Interviewer: The target is an amphi-Trp domain-containing protein from Thermodesulfobacteriota, possibly just one domain of it: MMSKQKFTYDSIQDVNSVKRYLKSLIRSIDEGKITLTSEDDSIDLKIRNLLHFSIEARKKGRKNRLTLEMRWTDKKEFPIEDDSKPVKISS

The starting nanobody, numbered sequentially along its chain, is: DVQLVESGGGLVQAGGSLRVSCAASGRTFSINAIGWFRQAPGKEREFVAAIRWRSGSTYYADSVKGRFTISRDSAKNTVYLQMNSLKPEDTAVYYCAAAVSPDVIFVNAAEQYDYWGQGTQVTVSS

Structure prediction before any mutation:
């Protein structure tokens, strides 16, 4: 279906807090699923096989920016009921 | 500082129920979330459930969803984990943890939690 989910988070953090977010991300990747939550929103992203990964660093005068991007497409699954196995319907 | 004390662990037969408690003291007004994590022998510590302090929003690991319920009693600064339909695989030391960071974005990640209890043993026999 055409459902779209978006999660955004923006804040000012000290370096130690940023490191804790990054460590949490690494653990989430190790577990195969990234779950991001806030009071109003949440998103689950299932990590798979290969990722498109890019890093862009920009330095303009005294201003610095670092952007990290990860992109992937979920594998197509066959969520249709298994027609090779009996369907158990109890009532 | 925040201090956390777990209680209520014990031995229970498979299919049974148990409730563990996490009593928070100290600077409890700074708590943003309380989480339960568990660690079985030889395994990594894993997320079980969490509750956001102010909103009461709850989160569960897939392995416990539908069987475990996290709740809080804000009057007593206590968080409960009701564990029903227990399985031998639920055997572990259960730890509660408190996050005091301004924003807990990775609510299921141990790295988001600042203070930890000593743990309470839950053993589920077959």
């Amino acid at each position: 279906m055409m459902s779209k989910q978006k999660f955004t988070y923006d804040s000012i953090q000290d370096v130690n807090s940023v490191k804790r977010y990054l460590k949490s991300l690494i653990r989430s990747i190790d577990e195969g699923k990234i779950t991001l939550t806030s009071e109003d929103d949440s998103i689950d992203l299932k990590i798979r096989n290969l990722l498109h990964f890019s890093i862009e660093a920009r330095k303009k005068g005294r201003k610095n920016r670092l952007t990290l991007e990860m992109r992937w497409t979920d594998k197509k699954e066959f969520p249709i009921e298994d027609d090779s196995k009996p369907v158990k319907i109890s009532s | 500082d925040v201090q956390l004390v777990e209680s209520g662990g014990g031995l229970v037969q498979a299919g049974g129920s148990l409730r563990v408690s996490c009593a928070a003291s100290g600077r409890t007004f700074s708590i943003n979330a309380i989480g339960w994590f568990r660690q079985a022998p030889g395994k990594e510590r894993e997320f079980v459930a969490a509750i956001r302090w102010r909103s009461g929003s709850t989160y569960y690991a897939d392995s416990v969803k539908g069987r475990f319920t996290i709740s809080r009693d804000s009057a007593k600064n206590t968080v409960y984990l009701q564990m029903n339909s227990l399985k031998p695989e639920d055997t572990a030391v259960y730890y509660c943890a408190a996050a005091v960071s301004p924003d807990v974005i990775f609510v299921n990640a141990a790295e988001q939690y600042d203070y930890w209890g000593q743990g309470t043993q839950v053993t589920v026999s077959s």

Designer: All structures and binding outcomes here are computed predictions, not measurements.

Interviewer: What does A109K do in the nanobody's CDR3?

Designer: It is predicted to bind more tightly. Alanine touches only the target's S24. Lysine keeps that contact, extends along the same helix past R27 and S28, and forms a salt bridge with E31. The extra reach and complementary charge probably both help. This variant becomes the parent.

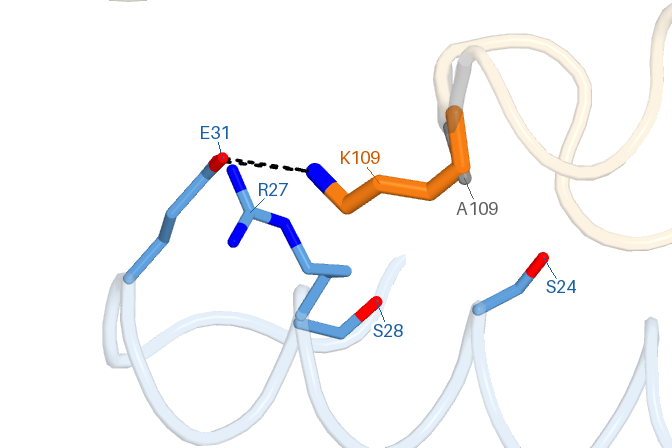
A109K beside target S24, R27, S28 and E31, with the old side chain in gray, the new one in orange and target residues in blue. Dashes in these pictures mark polar contacts in a single prediction; the discussion ignores those that don't recur across predictions.

Interviewer: How about R52K in CDR2 together with D103K in CDR3?

Designer: The pair comes out behind the parent in the prediction. R52 hydrogen-bonds to the side chain and backbone of target T37 and rests against S38 and E39, whereas lysine keeps only the side-chain bond. K103 still lies against target Y9 but lacks the aspartate's hydrogen bond to it. Either loss could be responsible.

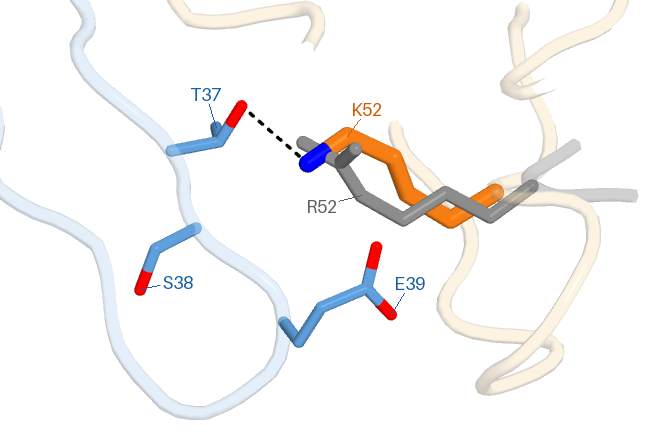
R52K with target T37, S38 and E39.

Interviewer: And R52L combined with F106N in CDR3?

Designer: Predicted binding is far weaker, and the model cannot place this variant reliably. In the parent, F106 nestles against the target's Y21, S24, L25 and L36, a largely hydrophobic patch. Asparagine is smaller and polar, while leucine cannot reproduce R52's hydrogen bonds to target T37. Both are plausible costs, but this variant cannot separate them.

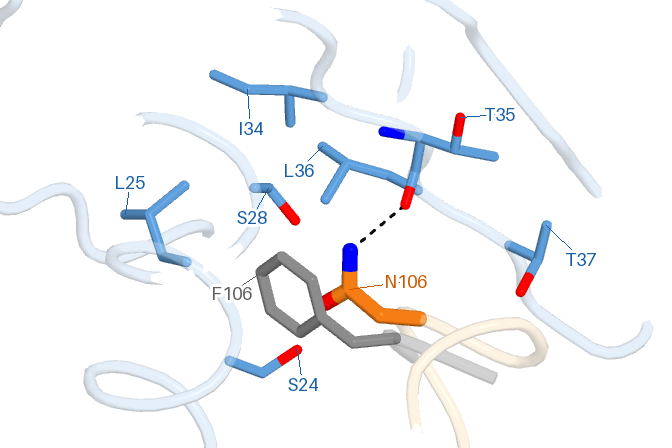
F106N near target S24, L25, S28 and I34 through T37.

Interviewer: What happens with phenylalanines, R52F and K109F?

Designer: This variant is predicted to bind more weakly. F52 covers target T37, S38 and E39 without hydrogen-bonding to T37, and F109 lies along the helix without the salt bridge to E31. The binder's S55 gains contacts with E39, while its I105, E111 and Q112 lose some elsewhere. The rings may not repay the lost polar interactions, though neither substitution is isolated.

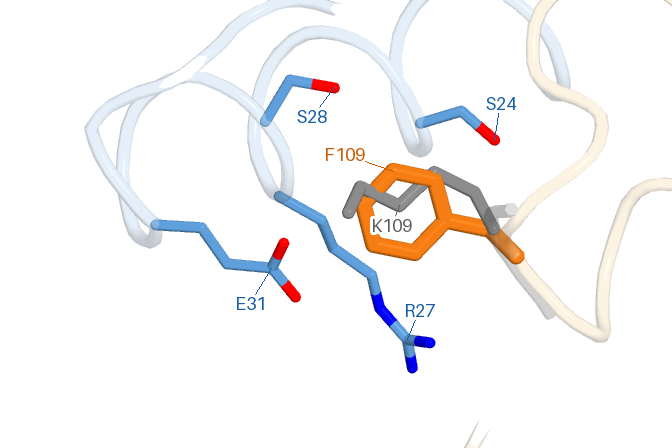
K109F alongside target S24, R27, S28 and E31.

Interviewer: What about I105W in CDR3?

Designer: It falls far behind in the prediction. Isoleucine fits among the target's F7, Y9, Y21 and L36 while its backbone bonds to T37. Tryptophan retains the aromatic neighbors and backbone bonds but loses L36. That small change hardly explains so large a drop, although the bulky ring may fit poorly.

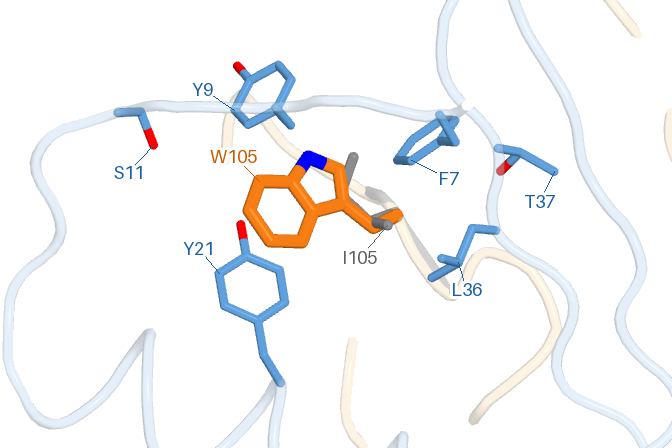
I105W among target F7, Y9, S11, Y21, L36 and T37.

Interviewer: And R52Y alone?

Designer: The prediction puts it ahead. Tyrosine preserves arginine's hydrogen bonds to target T37 and its contact with S38 and E39, and now also rests against T37. Nearby, the binder's S55 engages E39 more closely, although I105 loses target F7 and E111 loses K23. A ring with a hydroxyl seems to suit this strand edge by both covering it and bonding to it. The parent now carries A109K and R52Y.

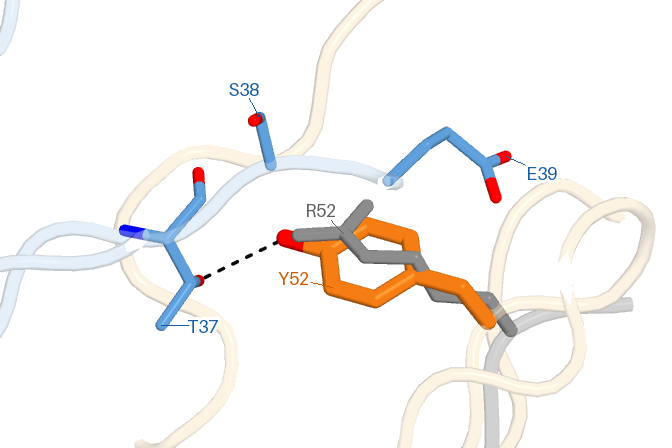
R52Y with target T37, S38 and E39.

Interviewer: How does D103V fare?

Designer: It is predicted to bind much more weakly. Valine keeps the contact with target Y9 and the backbone bond to Y21, but cannot hydrogen-bond to Y9 as aspartate does. The binder's V107 also loses a backbone bond to T37, while I105 regains F7. Lysine at 103 lacks the Y9 bond too, which suggests that the carboxylate helps position the loop.

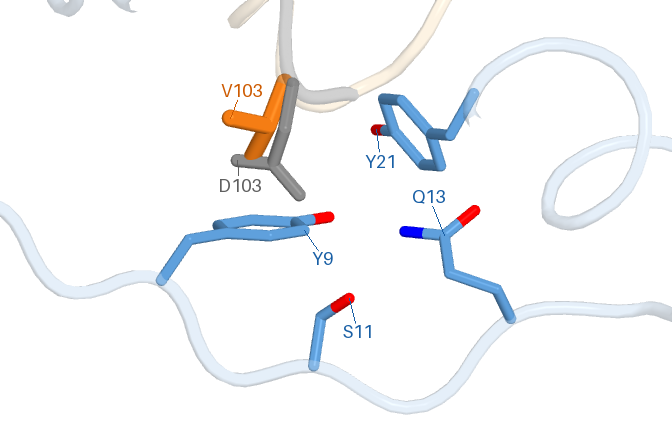
D103V near target Y9, S11, Q13 and Y21.

Interviewer: What does F106G do?

Designer: It comes out far behind, with no dependable binding arrangement predicted. Glycine removes the whole side chain that meets target Y21, S24, L25 and L36, and makes the loop more flexible. As the only substitution here, it points to F106 as an anchor between the target's helix and strand.

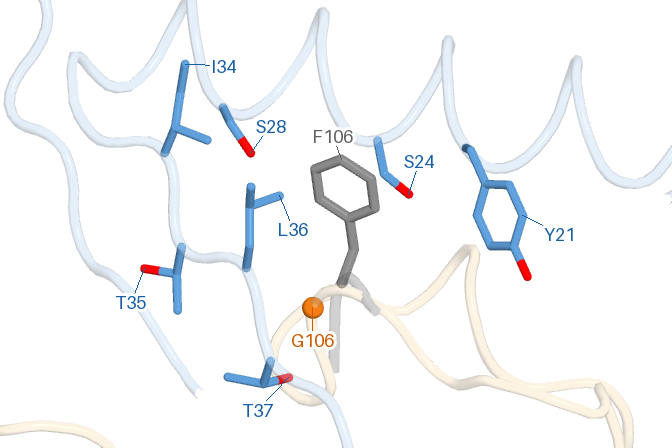
F106G near target Y21, S24, S28 and I34 through T37.

Interviewer: Next, N32R in CDR1 with Q112M in CDR3?

Designer: Together they are predicted to bind more tightly. Binder position 32 only grazes target E39, before and after. M112 gives up glutamine's hydrogen bond to target S24, keeps the backbone bond to R20 and contact with Y21, and now lies against R20 too, as does the binder's P102. Methionine may suit the nonpolar stem of that arginine, but neither substitution can take sole credit. Both join the parent.

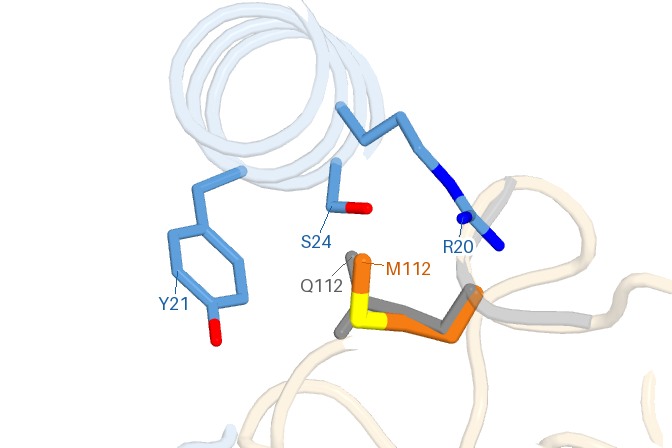
Q112M beside target R20, Y21 and S24.

Interviewer: What about Y52N with V107Q in CDR3?

Designer: The prediction places them far behind the new parent. N52 loses target T37 and S38 and only brushes E39, and the binder's S55 loses its hydrogen bonds to E39. Q107 still touches T37 but lacks valine's backbone bond to it. CDR2 and CDR3 both appear to loosen their hold on that strand, even though I105 picks up target F7.

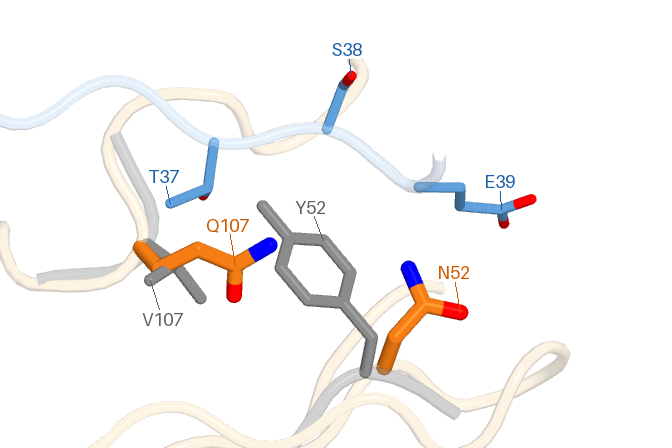
Y52N and V107Q with target T37, S38 and E39.

Interviewer: And S101D with F106V, both in CDR3?

Designer: Much weaker binding is predicted, and the placement is too uncertain to read new contacts. In the parent, S101 makes a backbone bond to target R20. Aspartate might complement that charge, but could also disturb the loop. Valine is hydrophobic yet probably too short to fill F106's space. The result cannot be assigned to either alone.

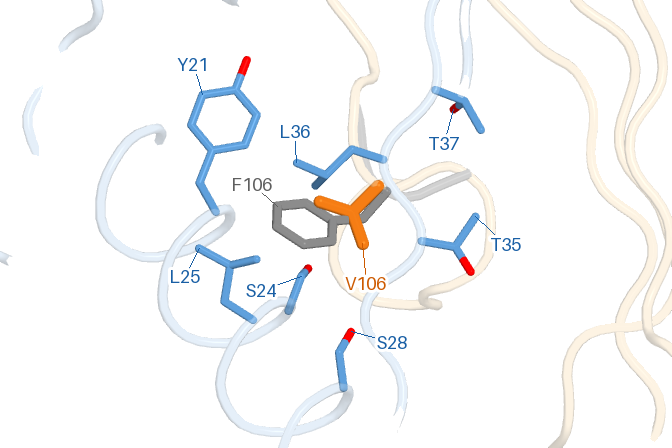
F106V near target Y21, S24, L25, S28, T35, L36 and T37.

Interviewer: How does Y113E in CDR3 compare?

Designer: It lands far behind in the prediction, which finds no trustworthy way to seat it. Y113 makes only glancing contact with target R20, so the interface contacts do not explain this. The tyrosine may support the shape of CDR3 in a way that glutamate cannot.

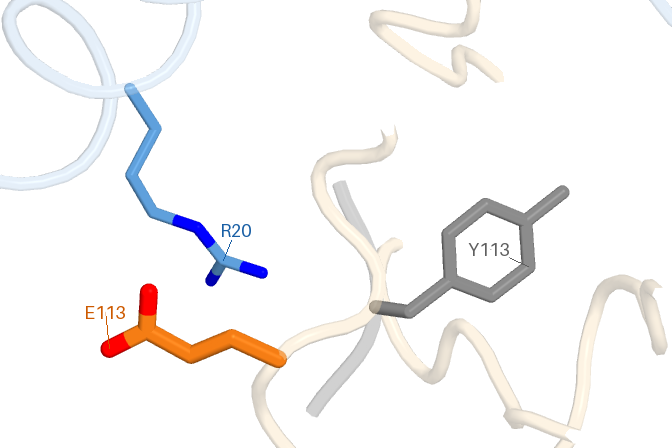
Y113E near target R20, with the variant laid onto the parent's pose.

Interviewer: What about Y52N by itself?

Designer: It is predicted to bind far more weakly. Asparagine again leaves target T37 and S38, and the binder's S55 loses much of its hold on E39. A new backbone bond from binder V104 to T37 does not make up for it. So Y52N is costly even without V107Q, probably because asparagine is too short to reach the strand.

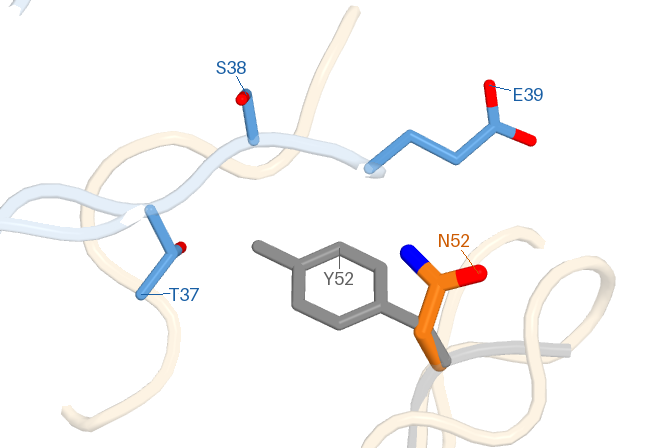
Y52N with target T37, S38 and E39.

Interviewer: And F106N by itself?

Designer: It comes out well behind the parent, a large predicted loss. N106 forms hydrogen bonds with target S24 and T37 and still touches L36, but gives up Y21 and L25. The binder's Y52 also loses T37. Together with the glycine and valine variants, this suggests that the site needs a large hydrophobic side chain, for which added hydrogen bonds are a poor exchange.

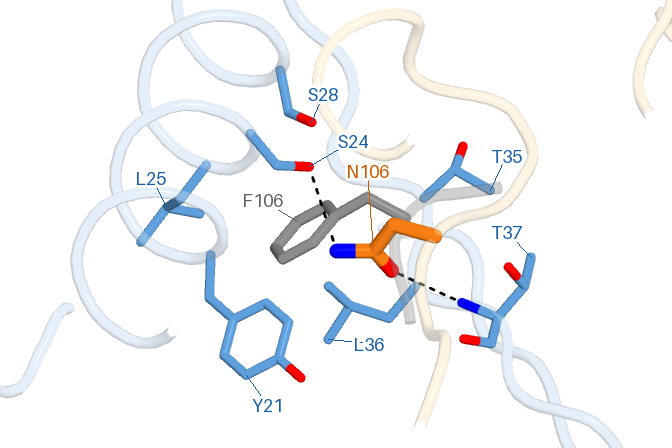
F106N near target Y21, S24, L25, S28, T35, L36 and T37.

Interviewer: What happens with I105A?

Designer: Predicted binding weakens sharply. Like isoleucine in this parent, alanine touches target Y9 and Y21 and pairs its backbone with T37. The changes lie elsewhere: binder D103 gains a backbone bond to Y9, but Y59, S101 and P102 lose contacts with target D41, R20 and S17, respectively. Since tryptophan also fares badly, an intermediate size may be what seats the loop.

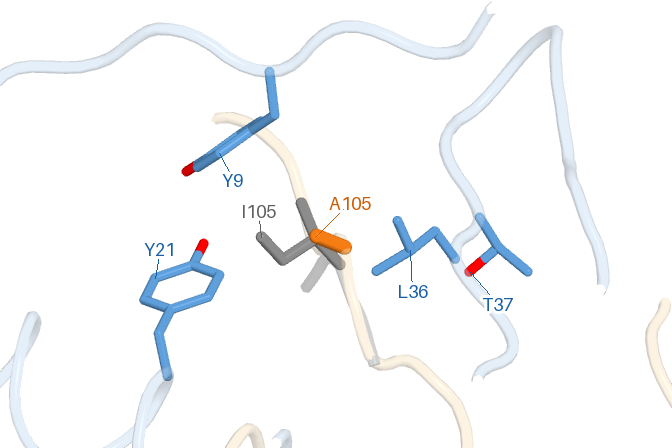
I105A among target Y9, Y21, L36 and T37.

Interviewer: And S55A in CDR2?

Designer: It comes out about level in the prediction. Alanine still rests against target E39 but loses all of serine's hydrogen bonds to it. Those bonds apparently add little, perhaps because water can satisfy the glutamate just as well. The parent keeps S55.

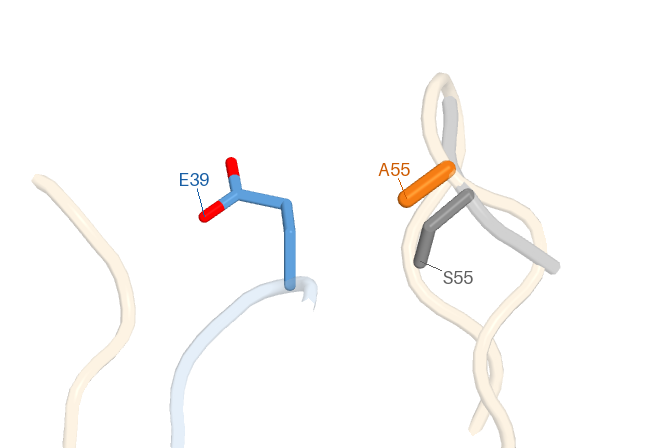
S55A beside target E39.

Interviewer: Which design is best overall?

Designer: The one carrying N32R, R52Y, A109K and Q112M. It is predicted to bind far more tightly than the starting nanobody, with a confidently modelled interface: DVQLVESGGGLVQAGGSLRVSCAASGRTFSIRAIGWFRQAPGKEREFVAAIYWRSGSTYYADSVKGRFTISRDSAKNTVYLQMNSLKPEDTAVYYCAAAVSPDVIFVNKAEMYDYWGQGTQVTVSS

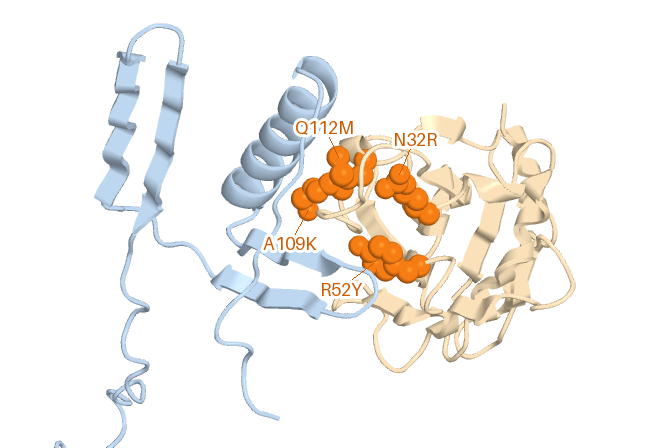
The whole final complex, with the target in pale blue, the binder in pale orange and side chains that differ from the start as orange spheres.

Interviewer: What does this target want from a binder?

Designer: The predictions favor a CDR3 that bridges the helix around target Y21 and the strand around T37. At its center, they favor a large hydrophobic ring at binder position 106, a medium-sized branched side chain at 105, and aspartate at 103 to hydrogen-bond with target Y9. The backbones of I105 and V107 bond to target T37, where CDR2 does best with a long side chain that both covers and hydrogen-bonds, as Y52 does.

Along the helix, the favored design matches charges: binder K109 meets target E31, E111 meets R27 and D114 meets R20, though the last two pairings are untested. M112 lies against target R20 and Y21, but its predicted benefit is seen only together with R32.

The predictions argue against shrinking F106 or making it polar, making I105 much larger or smaller, putting valine at 103 or shortening Y52 to asparagine. They also disfavor glutamate at 113, despite that position's marginal contact with the target, whereas the hydrogen bonds of S55 appear dispensable.